# Reshaping a nanobody interface on a regulator of autolytic activity

The target is a regulator of autolytic activity from Pseudomonadota, and the sequence shown may be one domain of it.

Target sequence: MHKLTNSFPYLLNRVGVRMGELFSRRIEPYGVTLPMYRVMAALSEVPGQRLGDLCVMTTVELSTLSRLIGTMEKMNLVSRSRLEGNARTVAIHLTNEGATLLESLMPIAKHYEDVATSQLSRSAIEALKKTLTDIYNVLDIIEDELPEPTAREKPGKTSRRK

Starting nanobody, numbered sequentially along the chain as shown: QVQLQESGGGLVQAGGSLRLSCAASGTTSILIRMGWYRQAPGKEREFVATIYFVGITKYADSVKGRFTISRDNAKNTVYLQMNSLKPEDTAVYYCAVATPENPDTPYWGQGTQVTVSS

This is the structural model for those sequences.
Amino acid sequence: MHKLTNSFPYLLNRVGVRMGELFSRRIEPYGVTLPMYRVMAALSEVPGQRLGDLCVMTTVELSTLSRLIGTMEKMNLVSRSRLEGNARTVAIHLTNEGATLLESLMPIAKHYEDVATSQLSRSAIEALKKTLTDIYNVLDIIEDELPEPTAREKPGKTSRRK
Amino acid sequence: QVQLQESGGGLVQAGGSLRLSCAASGTTSILIRMGWYRQAPGKEREFVATIYFVGITKYADSVKGRFTISRDNAKNTVYLQMNSLKPEDTAVYYCAVATPENPDTPYWGQGTQVTVSS
Repeated sequence: MHKLTNSFPYLLNRVGVRMGELFSRRIEPYGVTLPMYRVMAALSEVPGQRLGDLCVMTTVELSTLSRLIGTMEKMNLVSRSRLEGNARTVAIHLTNEGATLLESLMPIAKHYEDVATSQLSRSAIEALKKTLTDIYNVLDIIEDELPEPTAREKPGKTSRRK
Repeated sequence: QVQLQESGGGLVQAGGSLRLSCAASGTTSILIRMGWYRQAPGKEREFVATIYFVGITKYADSVKGRFTISRDNAKNTVYLQMNSLKPEDTAVYYCAVATPENPDTPYWGQGTQVTVSS
């Protein structure tokens, strides 16, 4: 009998939410929210991302991320620039101040991960991370079963001009 | 160890202004928060204002609109501009700073006296 409390969506969500909540509380004295941390970490890993790429990497909805980037720019944590060869494409970069702040926060994130996995061997941790990545990727089968999303207006083929 | 040097206190008439400064040294860590507390004779130390590394500010209700906190991250220095001073603002003002190693427990300065005469 399939039970909610033993299902993957339930177990994964509870772990993710609890770790995020505890980490958010720990970093609050820094004036940083969890989404701000995740943006800084993503830009440290892959500098100079476009907003759309950052949405994919952080799993944050586009309008929400756009507002967050604006706030972080006012805080001097990130900056925007135009990509060479494409005047209409804007890349987002971590500033020196953002990088310095992230350096202070990243050890906390590592500590919380170490505690969460403290009963596992190094090889078990690596295997678990690979398995979760594989599960994420195989969900494309379910996506392919779904109907096309209806309705949005305009794909504008005039593209980002508009 | 973090060391704090406060300055700018003194005697001023009601309605006047003072600017307090606090320079932090002895650390290579960022100062995640810097702020000011005050203690009048016979009273408990109370919060005045704080400013985060990222620029967020918070003020006690009693000083909103009259005091402005700012910081210079390159100099590890926090400032408190105190305008429209009242006799009730008379207190020893203490600088407080937090580091990543002790995010919940600030380091305290020795204090600087502010006296507002009527």

Everything here, structures and binding outcomes alike, is computed by a model and has not been measured in the laboratory.

## I32L

The starting design serves as the first lead. Its I32, in CDR1, rests against P29 and Y30 of the target. The change to leucine keeps the side chain hydrophobic and the same size, and only moves the branch point.

According to the prediction, the I32L variant binds the target far worse than the current lead, which therefore stays as it is. The model finds no reliable placement for L32, so there are no new contacts to compare. Because size and hydrophobicity are nearly unchanged, the likeliest inference is that this spot is sensitive to side-chain shape.

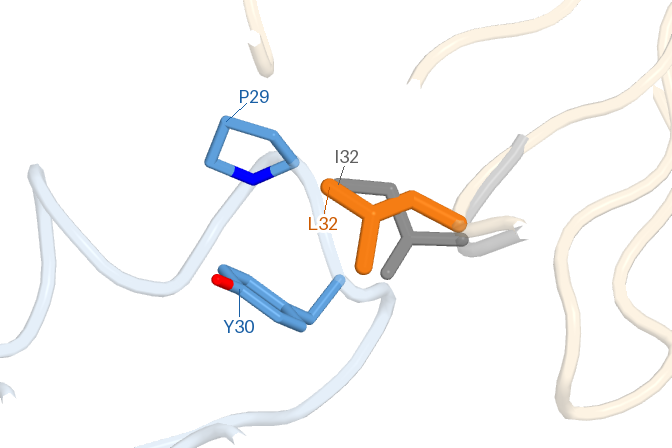
Close-up of I32L with target residues P29 and Y30; the old side chain is gray, the new one orange and the target's residues blue. Throughout, dashed lines are the polar contacts of just the one model drawn; only those that persist from model to model count as bonds in the text.

## Y52S

Y52, in CDR2, lies against P29, Y30 and G31 of the target. Serine in its place is small and polar, with a hydroxyl group but no aromatic ring.

Affinity of the binder for the target following Y52S, with the current lead as reference, is predicted to decrease sharply. The starting design remains the lead. S52 has no dependable modelled position. The loss probably reflects the missing ring, since serine has too little surface to replace what tyrosine lays over these residues.

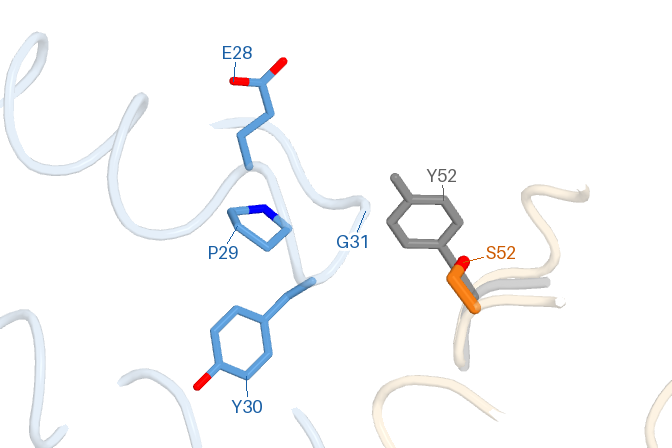
Close-up of Y52S with target residues E28, P29, Y30 and G31.

## V54L + P100Y

Two changes arrive together. V54, in CDR2, touches G31, M75 and L77 of the target, and leucine makes it slightly larger. P100, in CDR3, sits against the target's Y30 and S104, and tyrosine makes it much larger and aromatic.

Binding verdict, V54L + P100Y in the binder: markedly worsened, by prediction. The lead is unchanged. Neither new side chain is placed with confidence. Both changes add bulk, so crowding is a possible cause, but the pair cannot show which one does the harm.

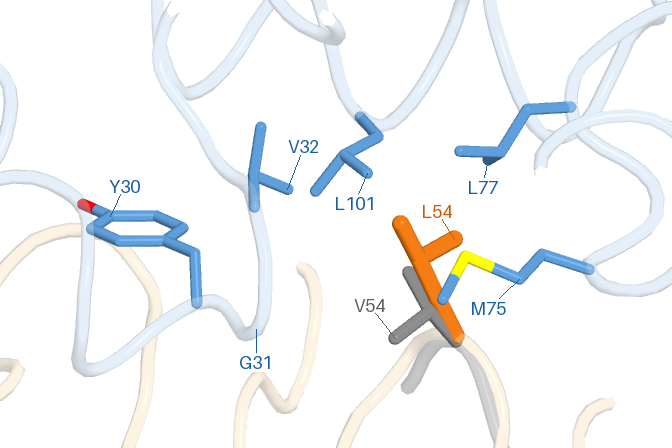
Close-up of V54L, laid onto the earlier design's pose, with target residues Y30, G31, V32, M75, L77 and L101.

## V54A

Here position 54 changes alone, and in the other direction. The lead's V54 still touches G31, M75 and L77, and alanine cuts the side chain back to a single methyl group.

CDR2 V54A in the binder — predicted to strengthen binding to the target. V54A is carried forward as the new lead. A54 keeps its contacts with M75 and L77 and gives up the one with G31, while the neighboring F53 of the binder gains contact with the target's E97. A plausible reading is that a smaller side chain at 54 lets the surrounding loop settle more favorably.

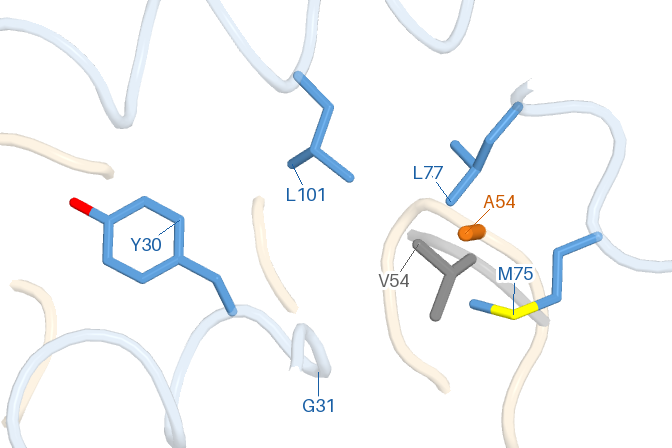
Close-up of V54A with target residues Y30, G31, M75, L77 and L101.

## I56Q

I56, also in CDR2, rests on the target's M75 in the current lead. Glutamine is of comparable length but ends in a neutral, polar amide.

The I56Q mutant should bind the target more avidly than the current lead, according to the model, and it becomes the lead. The side chain of Q56 forms a hydrogen bond to the backbone of G31 and lies against both G31 and M75. Nearby, the binder's K58 forms a salt bridge with the target's E28. Glutamine seems to suit this position because it can serve a polar backbone and still cover a hydrophobic methionine.

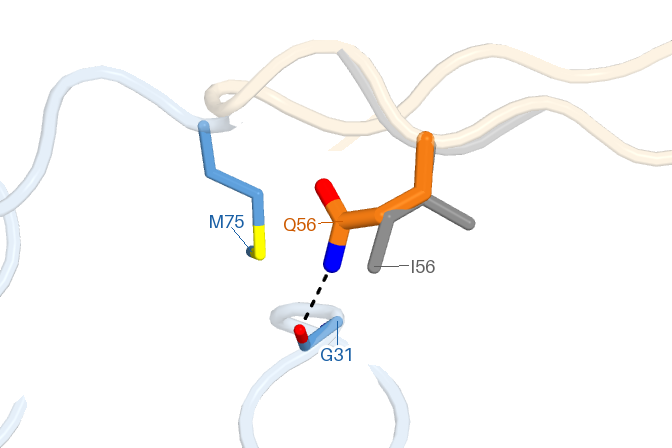
Close-up of I56Q with target residues G31 and M75.

## I30Q + I32N

Both changes fall in CDR1, and both replace a hydrophobic side chain with a polar amide. In the lead, I30 touches L101 and S104 of the target, and I32 touches P29 and Y30.

In terms of binding the target, I30Q + I32N presumably makes the binder far inferior to the current lead, which is retained. The model settles on no trustworthy position for Q30 or N32. Placing polar groups where isoleucines met largely hydrophobic partners is a likely cost, though the share owed to each change stays unknown.

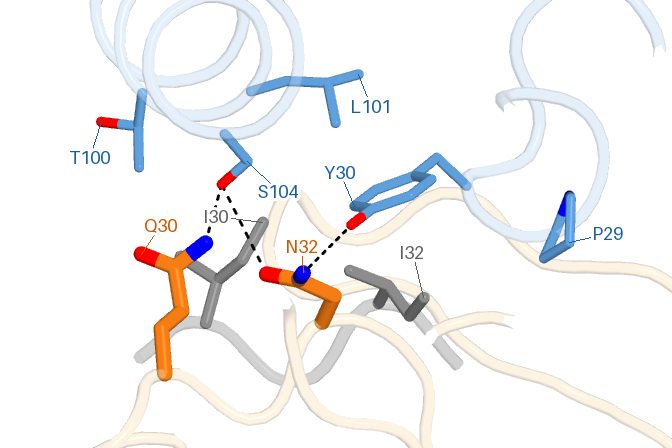
Close-up of I30Q + I32N with target residues P29, Y30, T100, L101 and S104.

## I32F

Position 32 is now changed by itself. The lead's I32 lies against P29 and Y30, and phenylalanine offers a larger, flat aromatic ring that is still fully hydrophobic.

According to the prediction, the I32F variant binds the target far worse than the current lead, so isoleucine stays. F32 cannot be placed reliably. As with leucine, hydrophobic character alone does not satisfy this position, and the extra size of the ring is a probable obstacle.

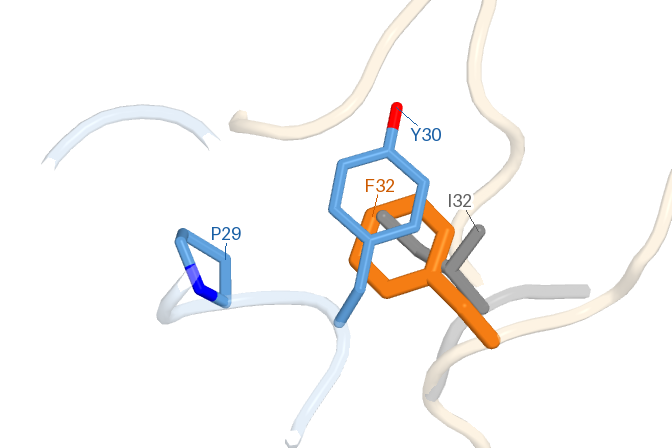
Close-up of I32F with target residues P29 and Y30.

## Y52N

Y52 still covers P29, Y30 and G31 of the target. Asparagine is smaller and polar, and it carries an amide instead of a ring.

Affinity of the binder for the target following Y52N, with the current lead as reference, decreases strongly in the model's estimate. The lead does not change. No credible contacts are available for N52. The result agrees with the serine design, suggesting that a small polar group cannot stand in for the broad aromatic surface.

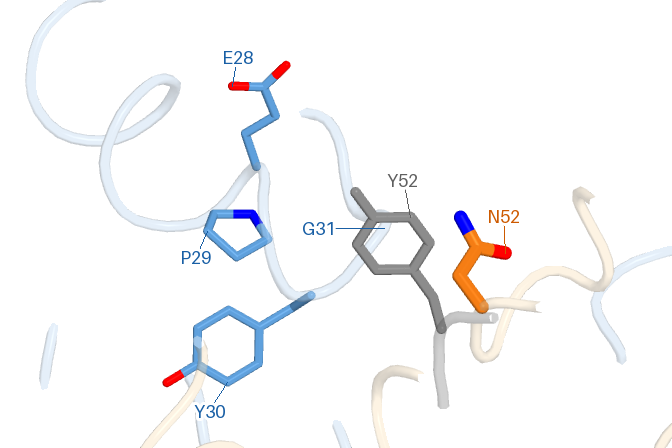
Close-up of Y52N with target residues E28, P29, Y30 and G31.

## I32L + P103R

I32L returns, now on the lead that carries V54A and I56Q, and in company with P103R. I32 touches P29 and Y30. P103, in CDR3, makes only faint contact with the target's R26, P29 and Y30, and arginine gives it a long, positively charged side chain.

Binding verdict, I32L + P103R in the binder: much worsened, as predicted. The lead stands. Neither L32 nor R103 has a pose worth interpreting. A positive charge near the target's R26 could be unfavorable, but I32L has already failed alone in the starting design, so P103R cannot be judged from this pair.

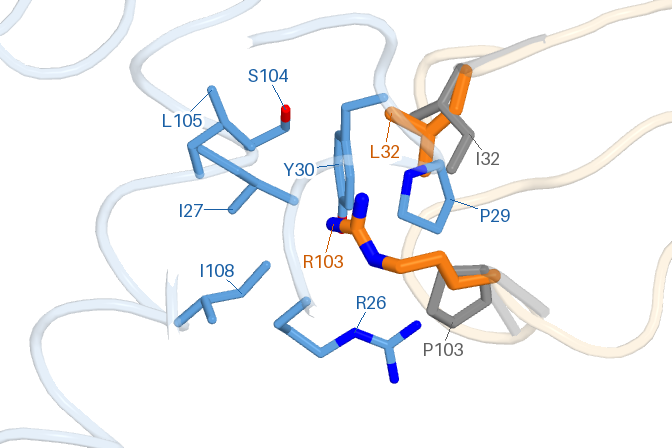
Close-up of I32L + P103R, laid onto the earlier design's pose, with target residues R26, I27, P29, Y30, S104, L105 and I108.

## I32G

Glycine removes the side chain of I32 altogether, and with it whatever I32 lays against P29 and Y30.

CDR1 I32G in the binder — predicted to weaken binding to the target severely. Isoleucine is kept in the lead. The modelled interface around G32 is not dependable. The simplest inference is the loss of hydrophobic surface, perhaps along with a more flexible loop, since glycine leaves the backbone freer.

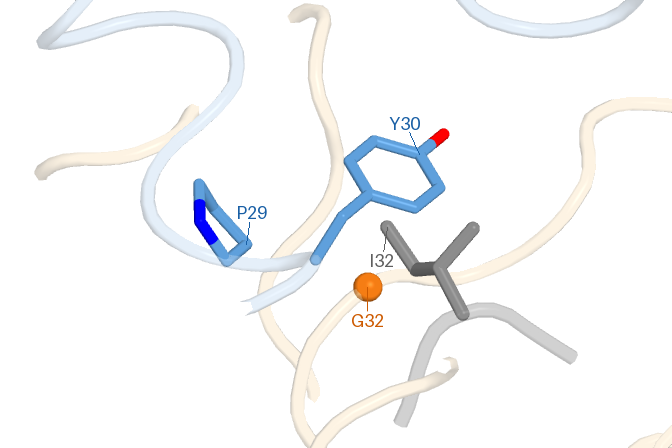
Close-up of I32G with target residues P29 and Y30.

## D104S

D104, in CDR3, forms a salt bridge with R26 of the target. Serine is smaller and uncharged, so that pairing of opposite charges cannot survive.

The D104S mutant should bind the target less avidly than the current lead, a plain loss in the prediction, and D104 stays. S104 of the binder makes no lasting contact with the target. P103 moves onto P29, but I30 loses L101 and P100 loses Y30. The likely reason is that serine gives up the charge and puts nothing in its place.

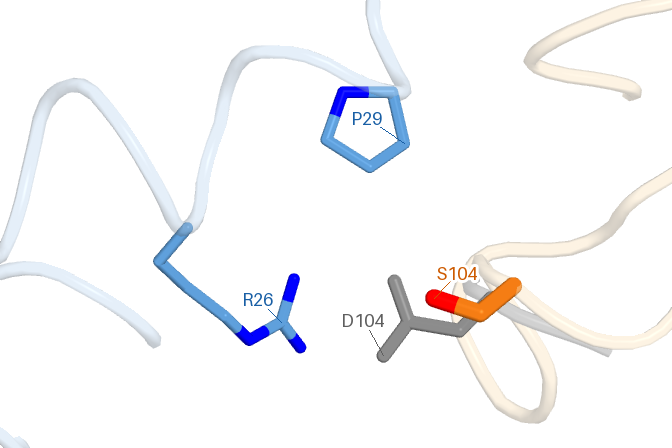
Close-up of D104S with target residues R26 and P29.

## I32L on the V54A + I56Q lead

I32L is now tried alone on the improved lead, where I32 again meets P29 and Y30. The question is whether the altered CDR2 makes leucine acceptable.

In terms of binding the target, I32L presumably makes the binder far inferior to the current lead, which holds its place. L32 again lacks a reliable position. Leucine's similar size and polarity point once more to shape as the probable issue, whichever CDR2 accompanies it.

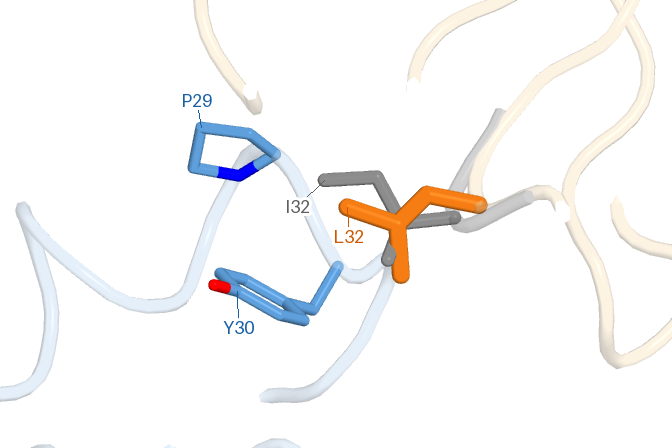
Close-up of I32L with target residues P29 and Y30.

## Y52V + P100A

Y52 lies on P29, Y30 and G31, while P100 touches Y30 and S104. Valine is hydrophobic but has no ring, and alanine is smaller than proline and less rigid.

According to the prediction, the Y52V + P100A variant binds the target far worse than the current lead, and neither change is adopted. Both new side chains lack a confident placement. Losing the aromatic surface at 52 is a reasonable suspect, but the contribution of P100A cannot be separated out.

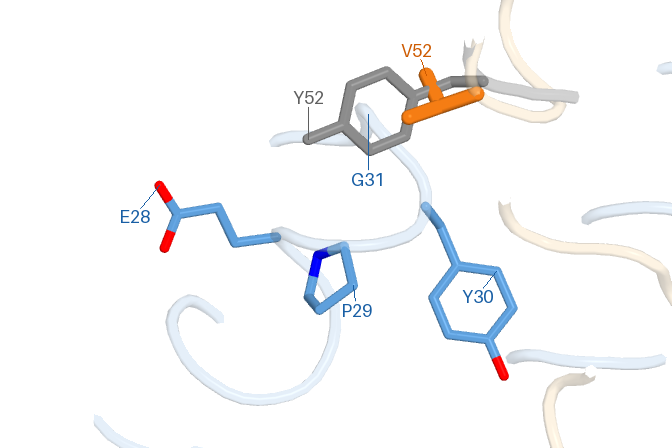
Close-up of Y52V with target residues E28, P29, Y30 and G31.

## Q56E

Q56 supplies the side-chain hydrogen bond to the backbone of G31 and also touches G31 and M75. Glutamate has almost the same size and shape but bears a negative charge.

Affinity of the binder for the target following Q56E, with the current lead as reference, is predicted to decrease, and glutamine remains. E56 keeps only a marginal contact with G31. The K58 salt bridge with E28 disappears, as does the contact between P100 and Y30. Since the size hardly changes, the added charge is the probable culprit.

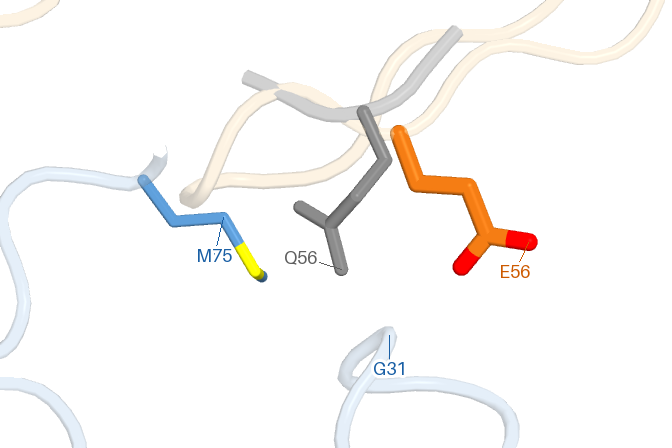
Close-up of Q56E with target residues G31 and M75.

## Y52H

Histidine keeps an aromatic ring at position 52, though a smaller and more polar one than the tyrosine that covers P29, Y30 and G31.

Binding verdict, Y52H in the binder: heavily worsened, according to the model. Y52 stays in the lead. H52 has no settled pose. Aromaticity by itself therefore appears insufficient, and tyrosine's greater size may be part of what the site requires.

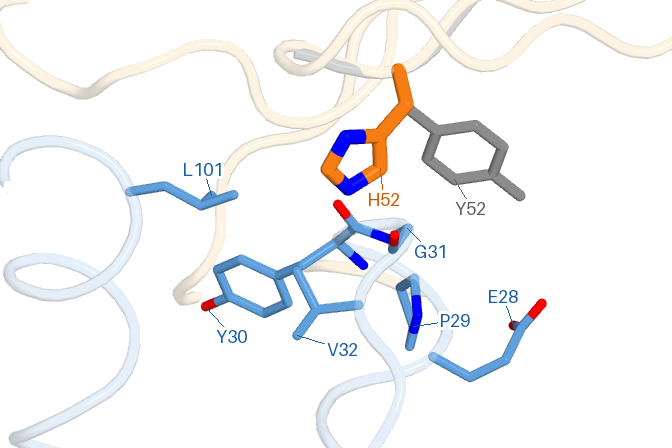
Close-up of Y52H, laid onto the earlier design's pose, with target residues E28, P29, Y30, G31, V32 and L101.

## A98Y + D104W

Both changes are in CDR3, and both introduce large aromatic side chains. A98 has no steady contact with the target, while D104 holds its salt bridge with R26.

CDR3 A98Y + D104W in the binder — predicted to strengthen binding to the target. The pair is carried forward into the new lead. W104 lies against R26 and P29, and P103 also reaches P29, whereas Y98 makes no steady contact. There are costs: R33 loses its hydrogen bond to the backbone of P29, Q56 its contact with the side of G31, and K58 its salt bridge with E28. Tryptophan's broad surface probably compensates for the lost charge, though the two changes are not tested apart.

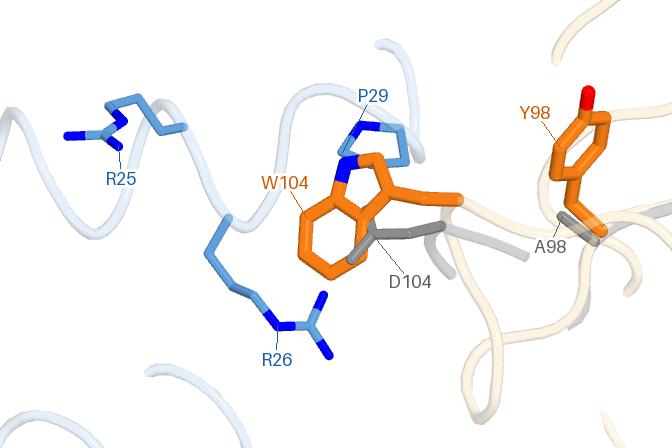
Close-up of A98Y + D104W with target residues R25, R26 and P29.

## A54W

A54 touches M75 and L77 of the target. Tryptophan replaces the small methyl group with the largest of the natural side chains.

The A54W mutant should bind the target far less avidly than the current lead, in the model's view, so alanine remains. W54 has no trustworthy placement. Excess bulk is the natural inference, in keeping with the gain seen when valine was trimmed to alanine.

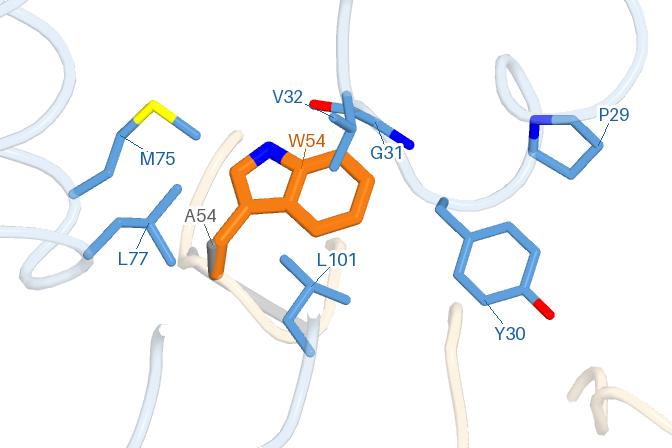
Close-up of A54W, laid onto the earlier design's pose, with target residues P29, Y30, G31, V32, M75, L77 and L101.

## F53G + P100I

F53, in CDR2, rests on T100 and L101 of the target, and glycine strips its ring away. P100 now has only slight contact with R26, Y30 and S104, and isoleucine gives it a bulkier, flexible hydrophobic side chain.

In terms of binding the target, F53G + P100I presumably makes the binder far inferior to the current lead, which is left unaltered. Neither position is modelled with confidence. Losing the phenylalanine surface is a likely contributor, but the effect of P100I remains unresolved.

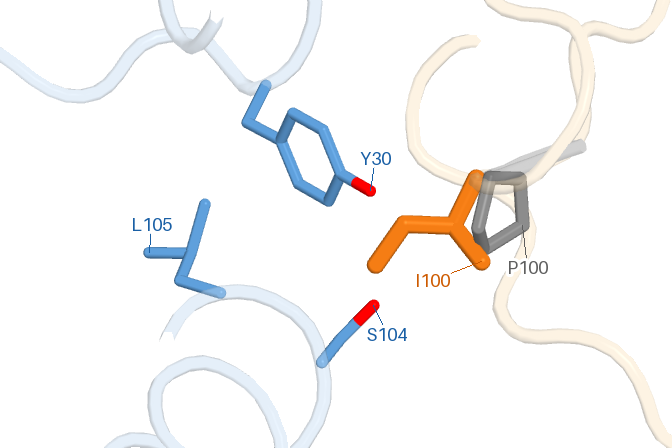
Close-up of P100I, laid onto the earlier design's pose, with target residues Y30, S104 and L105.

## The best design

The best design overall carries V54A + I56Q + A98Y + D104W. It is predicted to bind far better than the starting nanobody, and its modelled interface earns moderate confidence.

Final nanobody: QVQLQESGGGLVQAGGSLRLSCAASGTTSILIRMGWYRQAPGKEREFVATIYFAGQTKYADSVKGRFTISRDNAKNTVYLQMNSLKPEDTAVYYCAVYTPENPWTPYWGQGTQVTVSS

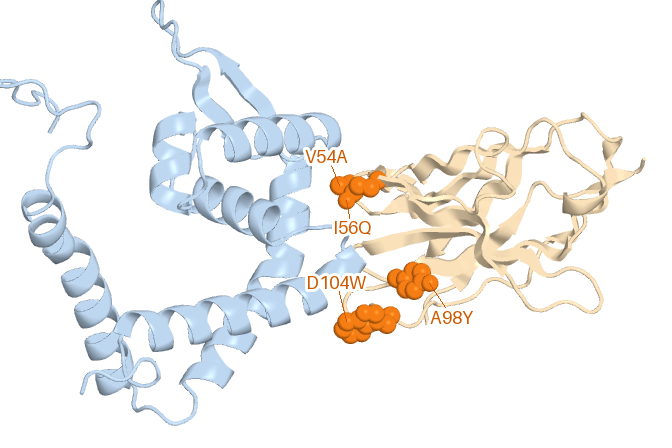
The whole final complex, with the target in pale blue, the binder in pale orange and the side chains that differ from the start as orange spheres.

## What this target wants from a binder

The predictions favor a mostly hydrophobic and aromatic interface centered on the target's P29, Y30 and G31, and extending to M75, L77, T100, L101 and S104.

Position 32 calls for isoleucine. Leucine, phenylalanine and glycine each fail alone, so both the bulk and the shape of the side chain seem to matter. Position 52 calls for tyrosine: serine, asparagine and histidine each fail alone, and valine fails in a pair. These are the two positions to leave untouched.

Position 54 favors a small side chain. Alanine improves on valine, tryptophan is far too much, and leucine fails alongside P100Y. Position 56 favors a neutral side chain that can both bond to the backbone of G31 and cover M75. Glutamine does this better than isoleucine, and glutamate does it worse.

Position 104 must offer something substantial to R26 and P29. Aspartate does so through charge, and tryptophan, tested only with A98Y, through surface. Serine offers neither. The model thus suggests that a salt bridge here can be traded for broad contact, but not simply deleted.

Other positions deserve more caution. I30 and F53 touch the target in the final model, yet they were changed only in pairs, so their hydrophobic side chains are best kept without claiming proof. P100 and P103 were likewise never changed alone, and A98Y has no contact to explain any benefit.

What to avoid, then, is polar or undersized replacements at 32 and 52, added bulk at 54, and negative charge at 56.